# Editing a minibinder against a sugar transporter subunit

A histidine on one of the target's strands marks this binding site, with methionines, leucines and isoleucines nearby and charged side chains around them. The target is PTS sugar transporter subunit IIA from a Spirochaetaceae bacterium, possibly one domain of the full protein, and the binder is a helical miniprotein of 94 residues. All structures and outcomes here come from a prediction model, and real binding may differ.

Target sequence: MLKEALSQDLVTVGLSVRNKQEVIDALLDMLCSTGKVKDRRQALQDILANEQRMSTGLEQGIAIPHAKTDAVDEMIACVAVSDRKIDFESIDHKPAHIFIMTLSPKGQTGPHMKFLAEVSRLLKDKKAREKVVAARDSAELFELLTG

Starting binder: DDEEELRISLILFIRLLKAKNPEELFDVAIKMDYKVPAKTQDEIIEIVEKNEGDEEKMKEKLYELFKDYLEKNFGVDFKDNFRDELRELLREFQ

Predicted structure:
Amino acid sequence: MLKEALSQDLVTVGLSVRNKQEVIDALLDMLCSTGKVKDRRQALQDILANEQRMSTGLEQGIAIPHAKTDAVDEMIACVAVSDRKIDFESIDHKPAHIFIMTLSPKGQTGPHMKFLAEVSRLLKDKKAREKVVAARDSAELFELLTG
Amino acid sequence: DDEEELRISLILFIRLLKAKNPEELFDVAIKMDYKVPAKTQDEIIEIVEKNEGDEEKMKEKLYELFKDYLEKNFGVDFKDNFRDELRELLREFQ
Repeated sequence: MLKEALSQDLVTVGLSVRNKQEVIDALLDMLCSTGKVKDRRQALQDILANEQRMSTGLEQGIAIPHAKTDAVDEMIACVAVSDRKIDFESIDHKPAHIFIMTLSPKGQTGPHMKFLAEVSRLLKDKKAREKVVAARDSAELFELLTG
Repeated sequence: DDEEELRISLILFIRLLKAKNPEELFDVAIKMDYKVPAKTQDEIIEIVEKNEGDEEKMKEKLYELFKDYLEKNFGVDFKDNFRDELRELLREFQ
């Protein structure tokens, strides 16, 4: 459930980023603000390793940078919409501007999959994506994701 | 449009065949979930949940599911021209 995993301070709009590295850093900083990331360096290494194995660009302007990592004891997630479209090497060759980052403990693949599937299914609808991109602030975006 | 959807789906199928570890398999499964209709989406989640820790079994089940999807939705014939279609697609994405 998106409502259980997200809070308004884990949702932001107008993310000022210029490339994939800046996206990953900004999203990880949002997750670190929870106090639940025990080792930022390890989390970053795990995210980058996963991105290098296979790009996490999805389709239709969505990217889902994620990792299984010992740096967390529970799944945590954040969502951001950026000011610019960022190349994420997506399979449809479209740059991304809707980002969902998740970090999950190893061995908890089911909950991790369910969260990512729930958010990606919400964003599969074109009108939902348009509202998300047009959201004016974190409160509006949070309501769109959880309402 | 149908041609683009087929192309993307075949790329995902190739990535599924090439997945070498649980992280690549997980990533492919999420991307497959985004492509398929709602009925098939629930099956993907079930496969991932029930086969955590058994990557070969998970991959086998995802393979059969996505093969069926390609056959039913795009008419792909895996018995007669599978290698030729894969070979052609690999050239385009190399």

The binder's second helix lies across the site, near that histidine, the target's His66. Its first helix rests on the target's Ile91, and its third runs along the target's Met113 and Arg121. Each candidate edits the best design so far and is compared with it.

## Tyrosine 34 to glutamate

What happens when tyrosine 34, on the binder's second helix, changes to glutamate?

Predicted affinity falls sharply, and the edit is dropped. The tyrosine lies against the target's Leu58, Glu59, Ile62, Ser120 and Lys124. Glutamate gains a hydrogen bond to the backbone of Glu59 but no longer packs against Ile62, Ser120 or Lys124. It also puts a negative charge beside Glu59, so repulsion probably adds to the cost of losing the ring.

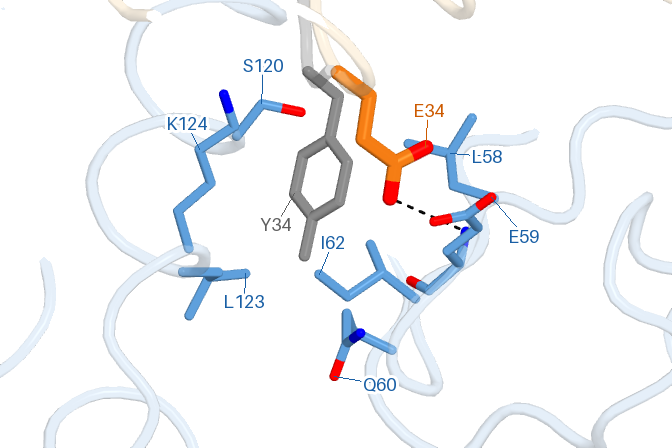
Tyrosine 34 to glutamate near the target's Leu58, Glu59, Ile62 and Lys124, with the old side chain gray, the new one orange and target residues blue. The close-ups each come from a single predicted structure, whose polar contacts are dashed; the text goes by what most predictions agree on, which may be fewer bonds.

## Aspartate 27 to threonine

How does the design respond to aspartate 27 to threonine, on the same helix?

This candidate comes out ahead in the prediction and becomes the best design so far. Aspartate touches only the target's Met54. Threonine keeps that contact and also packs against and hydrogen-bonds to the target's His66, while the binder's Lys31 gains a hydrogen bond to the backbone of the target's Gly57. A neutral side chain with a methyl and a hydroxyl seems to suit a spot between methionine and histidine.

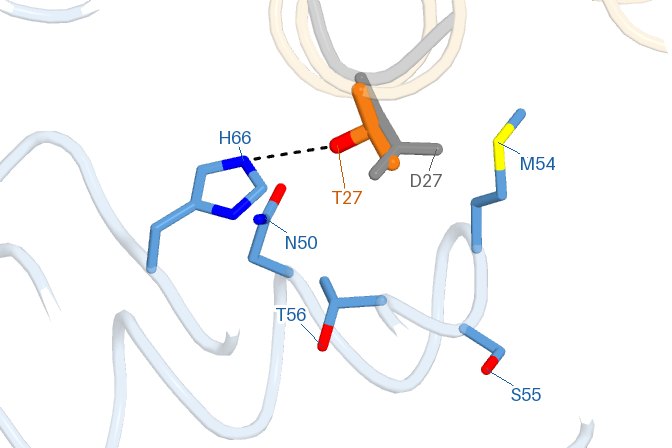
Aspartate 27 to threonine beside the target's Met54 and His66.

## Glutamate 24 to valine, valine 36 to tryptophan

What follows from glutamate 24 to valine in the second helix, paired with valine 36 to tryptophan in the next loop?

The pair comes out far behind in the prediction, which finds no reliable placement for the binder. Beforehand, the binder's Glu24 rests on the target's Arg53 and Met54, and the backbone of its Val36 hydrogen-bonds to the target's Lys124. Tryptophan might crowd the loop, but neither edit can be singled out, and both are discarded.

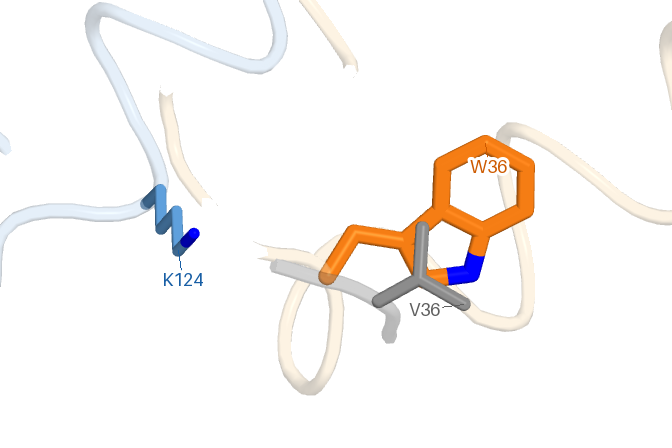
Valine 36 to tryptophan near the target's Lys124.

## Isoleucine 8 to aspartate, lysine 31 to glutamate

How does the binder fare with isoleucine 8 to aspartate on its first helix and lysine 31 to glutamate on its second?

Predicted affinity falls steeply, the binding arrangement becomes uncertain, and neither edit stays. The isoleucine packs against the target's Glu59, Ile91 and Asp92. The lysine lies along the target's Leu58 and hydrogen-bonds to the backbone at Ser55 and Gly57. The new carboxylates plausibly repel this acidic area, and glutamate cannot donate lysine's hydrogen bonds, though the share of each edit is unknown.

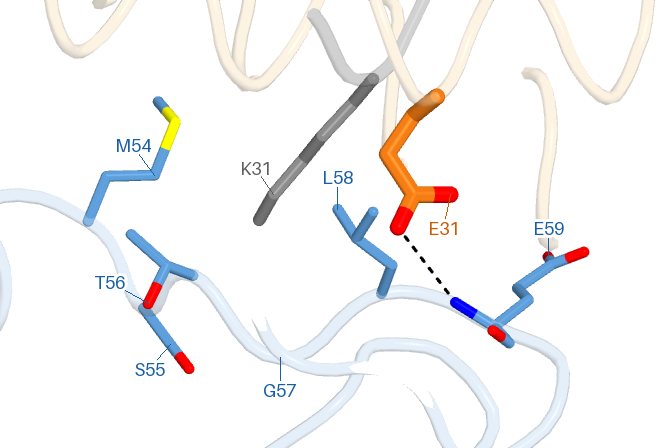
Lysine 31 to glutamate by the target's Ser55, Gly57, Leu58 and Glu59.

## Tyrosine 34 to phenylalanine

What is the effect of tyrosine 34 to phenylalanine, which removes the ring's hydroxyl?

Predicted affinity holds about level, and tyrosine stays. Phenylalanine packs against the same target residues and keeps the backbone hydrogen bond to the target's Lys124. The ring appears to matter more than the hydroxyl in this design.

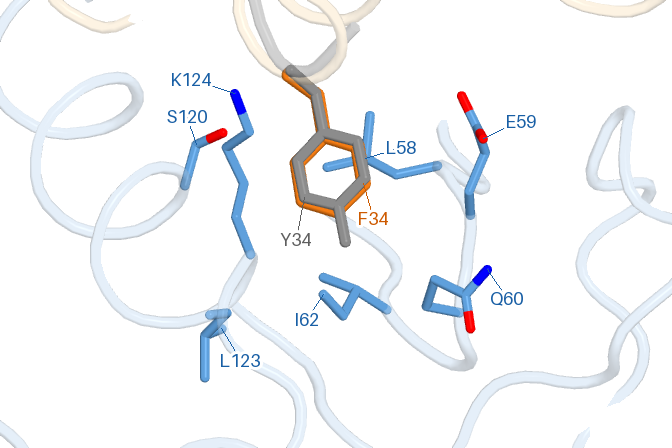
Tyrosine 34 to phenylalanine among the target's Leu58, Ile62, Ser120 and Lys124.

## Glutamate 24 to glycine, phenylalanine 26 to leucine

What comes of glutamate 24 to glycine together with phenylalanine 26 to leucine, both on the second helix?

The candidate comes out well behind in the prediction, without a dependable docked position, and is set aside. The binder's Phe26 covers the target's His66, Thr109, His112, Met113 and Leu116, a broad patch that leucine may fill poorly. Glycine removes the side chain resting on the target's Arg53 and Met54 and can loosen a helix. This candidate alone cannot separate the effects.

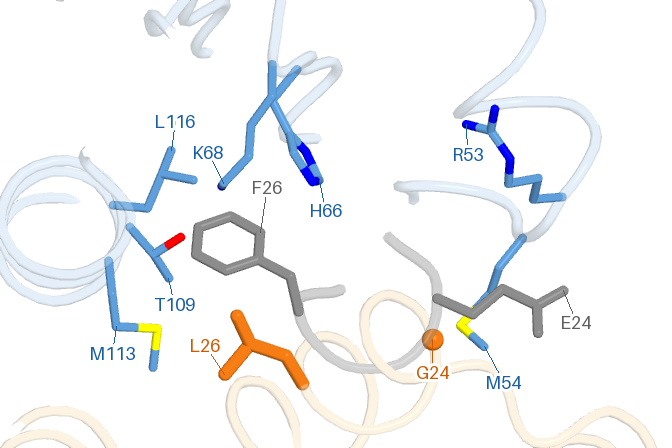
Phenylalanine 26 to leucine and glutamate 24 to glycine, laid onto the earlier design's pose near the target's Arg53, Met54, His66 and Met113.

## Phenylalanine 26 to tyrosine, aspartate 33 to leucine

How do phenylalanine 26 to tyrosine and aspartate 33 to leucine, also on the second helix, fare together?

Predicted affinity rises, and both edits enter the best design so far. Tyrosine trades contact with the target's His66 and Leu116 for Lys68, stays on Thr109, His112 and Met113, and adds a hydrogen bond to His112. Leucine gives up aspartate's salt bridge with the target's Arg121 but extends its packing from Met113 to Leu116 and Ala117. The new hydrogen bond, the added nonpolar contact or both could explain the gain.

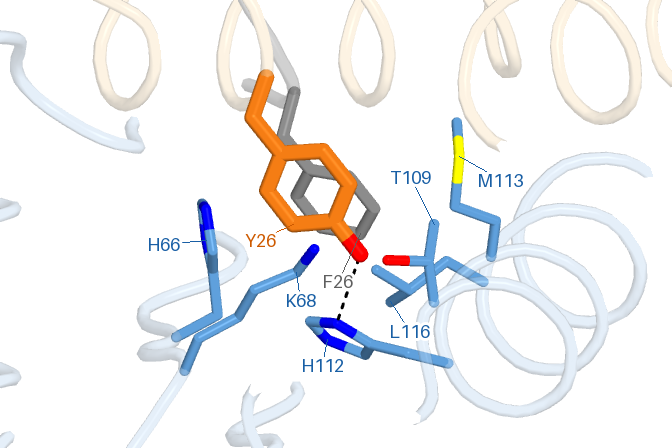
Phenylalanine 26 to tyrosine near the target's Lys68, Thr109, His112 and Met113.

## Lysine 35 to aspartate, glutamine 41 to aspartate

What results from lysine 35 to aspartate on the second helix and glutamine 41 to aspartate on the third?

Together they come out behind in the prediction and are not kept. At binder position 35, a salt bridge with the target's Glu59 gives way to neighbouring negative charges. The binder's Asp41 forms a salt bridge with the target's Arg121 but loses glutamine's hydrogen bond to the backbone of Ala117. Either loss could outweigh the new charge pair.

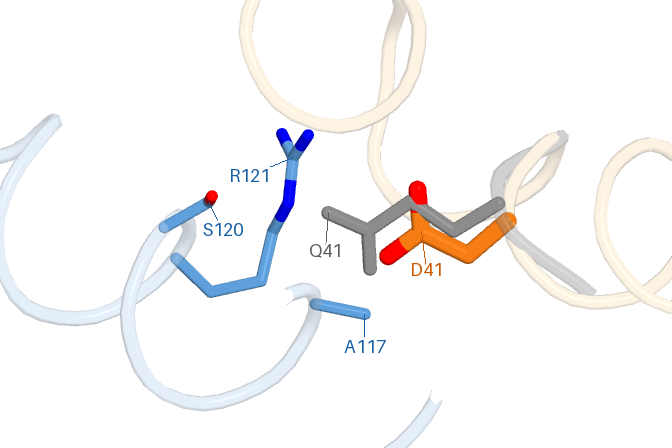
Glutamine 41 to aspartate beside the target's Ala117 and Arg121.

## Isoleucine 11 to threonine, phenylalanine 78 to valine

Where do isoleucine 11 to threonine, on the first helix, and phenylalanine 78 to valine, in a loop, leave the design?

It comes out roughly even in the prediction, so neither is adopted. Threonine still touches the target's Ile91, although the binder's Leu12 loses its own contact there. Binder position 78 has no lasting contact with the target in either form.

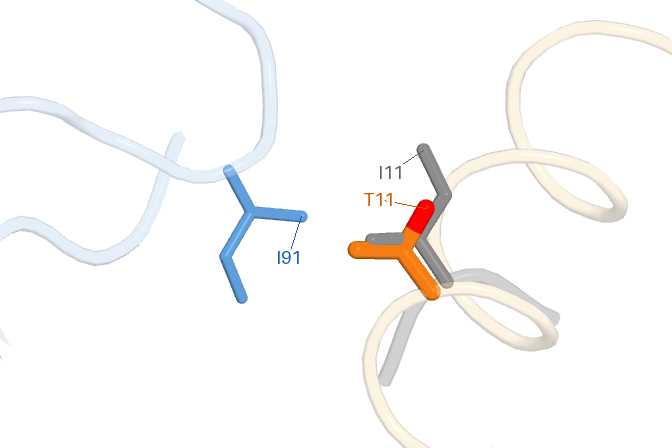
Isoleucine 11 to threonine next to the target's Ile91.

## Arginine 87 to lysine

What does arginine 87 to lysine do on the binder's fifth helix?

Predicted affinity is essentially unchanged, and arginine remains. Both side chains are positive, and neither consistently reaches the target.

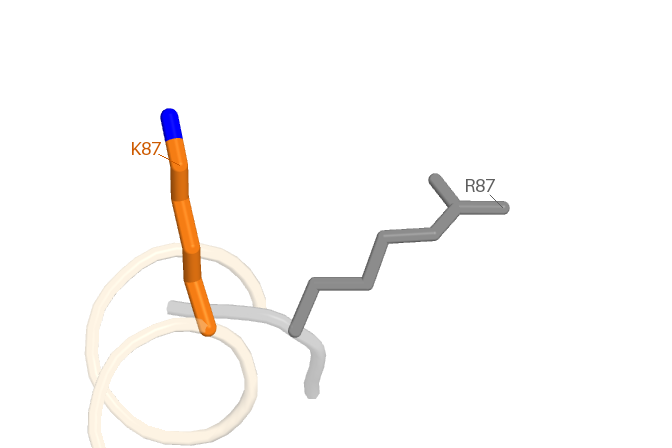
Arginine 87 to lysine, with no target residue close enough to draw.

## Tyrosine 34 to leucine

How does tyrosine 34 to leucine play out?

A large fall in predicted affinity leaves tyrosine in place. Leucine keeps the target's Leu58 and Ser120 and reaches Ile64 and Leu116, but loses Glu59, Ile62 and Lys124. The hydrogen bond that tyrosine now makes to the target's Arg129 also goes. Taken with the glutamate and phenylalanine results, this suggests a need for a broad aromatic ring rather than nonpolar character alone.

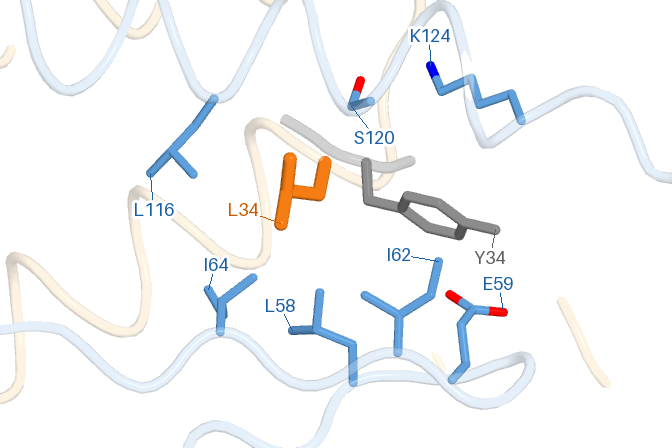
Tyrosine 34 to leucine among the target's Leu58, Ile62, Ile64 and Leu116.

## Valine 48 to alanine

What happens with valine 48 to alanine on the third helix?

The prediction puts the designs about level, and valine is retained. Alanine loses the target's Thr109 but still touches Met113, and the binder's Glu52 gains contact with the target's Gly107. Valine's extra bulk seems dispensable.

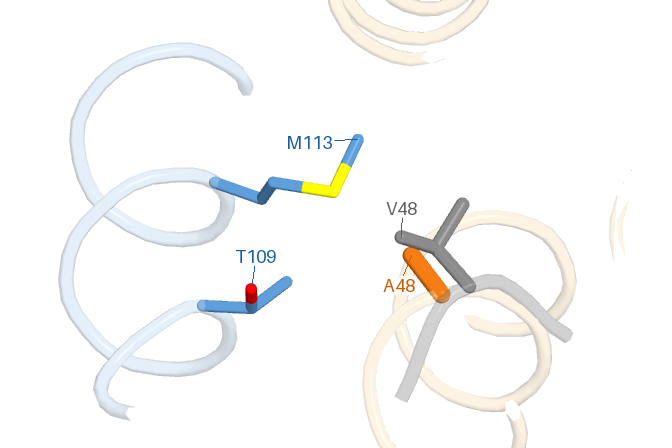
Valine 48 to alanine by the target's Thr109 and Met113.

## Glutamate 4 to leucine

What about glutamate 4 to leucine, near the start of the first helix?

Predicted affinity hardly moves, and the edit is left out. Neither side chain stays in contact with the target, so leucine apparently finds no nonpolar partner there.

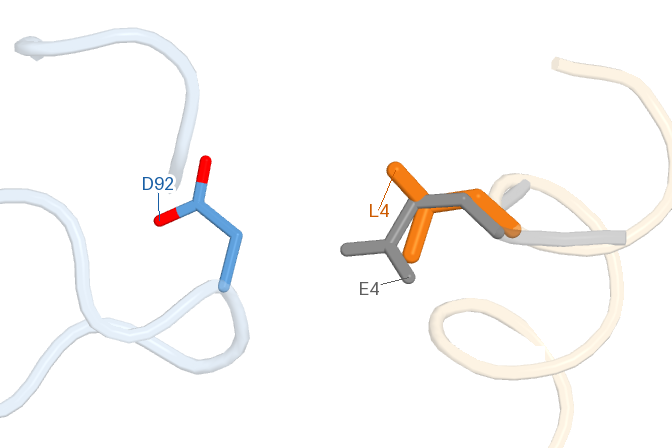
Glutamate 4 to leucine, shown with the target's Asp92.

## Arginine 7 to glutamine, glutamate 23 to leucine

How does the design take arginine 7 to glutamine on the first helix with glutamate 23 to leucine on the second?

This candidate comes out neither ahead nor behind in the prediction and is not carried forward. Binder position 7 lacks a persistent target contact either way. Leucine rests on the target's Arg53 as glutamate does, suggesting that this contact needs no negative charge.

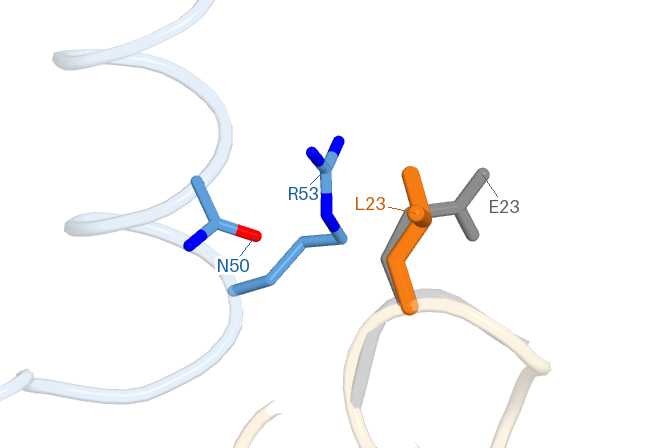
Glutamate 23 to leucine near the target's Asn50 and Arg53.

## Leucine 33 to alanine

What is the result of leucine 33 to alanine on the second helix?

Predicted affinity falls, so leucine stays. Where leucine covers the target's Met113, Leu116 and Ala117, alanine only grazes Met113. This supports a role for nonpolar bulk here, though it does not show how much of the earlier paired gain came from leucine.

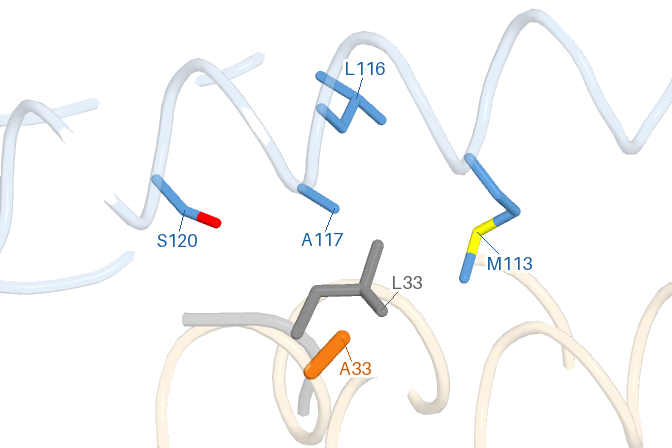
Leucine 33 to alanine facing the target's Met113, Leu116 and Ala117.

## Glutamine 41 to isoleucine

What does glutamine 41 to isoleucine bring to the third helix?

It comes out behind in the prediction and is dropped. Isoleucine still packs against the target's Ala117 and Arg121 but cannot make glutamine's hydrogen bonds to them. Aspartate also loses the bond to Ala117, which hints that an amide able to both donate and accept suits this position.

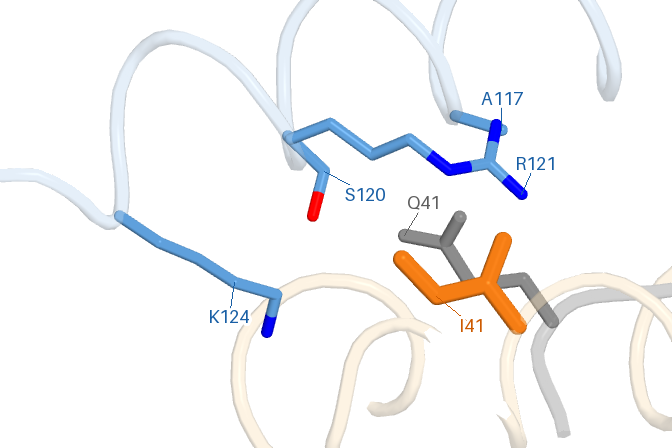
Glutamine 41 to isoleucine beside the target's Ala117 and Arg121.

## Glutamate 24 to glycine, valine 48 to alanine

How does glutamate 24 to glycine combine with valine 48 to alanine?

Predicted affinity stays about the same, and neither edit is taken up. Glycine loses the target's Arg53 and only brushes Met54, while alanine again keeps Met113. Tolerance of glycine here points to phenylalanine 26 to leucine as the likelier cause of the earlier pair's large loss, although the surrounding design has since changed.

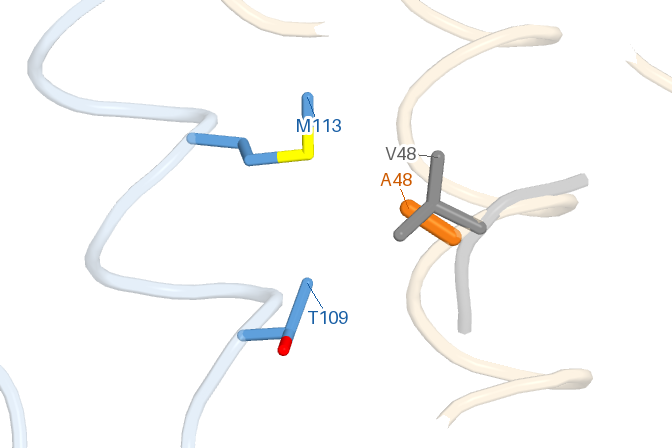
Valine 48 to alanine near the target's Thr109 and Met113.

## The final design

The best design overall carries aspartate 27 to threonine, phenylalanine 26 to tyrosine and aspartate 33 to leucine. It comes out far ahead of the start in the prediction, and its interface is modelled with confidence.

Final binder: DDEEELRISLILFIRLLKAKNPEELYTVAIKMLYKVPAKTQDEIIEIVEKNEGDEEKMKEKLYELFKDYLEKNFGVDFKDNFRDELRELLREFQ

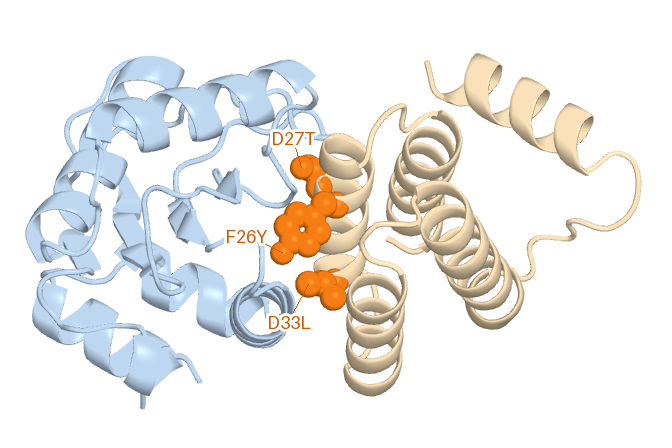
The final complex, with the target pale blue, the binder pale orange and the side chains that differ from the start as orange spheres.

## What does this target want from a binder?

The predictions favor an interface carried by the binder's second helix. Position 34 does best with an aromatic ring against the target's Leu58, Ile62 and Lys124. Position 33 suits a sizeable nonpolar side chain over the target's Met113, Leu116 and Ala117, and position 27 suits threonine, hydrogen-bonded to the target's His66. On the third helix, glutamine is favored at position 41, bonding to the target's Ala117 and Arg121.

Paired edits suggest, less firmly, keeping an aromatic ring at binder position 26 near the target's His112, isoleucine at position 8, and lysines at positions 31 and 35. Binder positions 4, 7, 11, 23, 24, 48, 78 and 87 each tolerate a substitution without predicted gain.

The predictions weigh against placing negative charge near the target's Glu59, removing the ring at binder position 34, shrinking position 33, or exchanging the hydrogen bonds at position 41 for packing alone.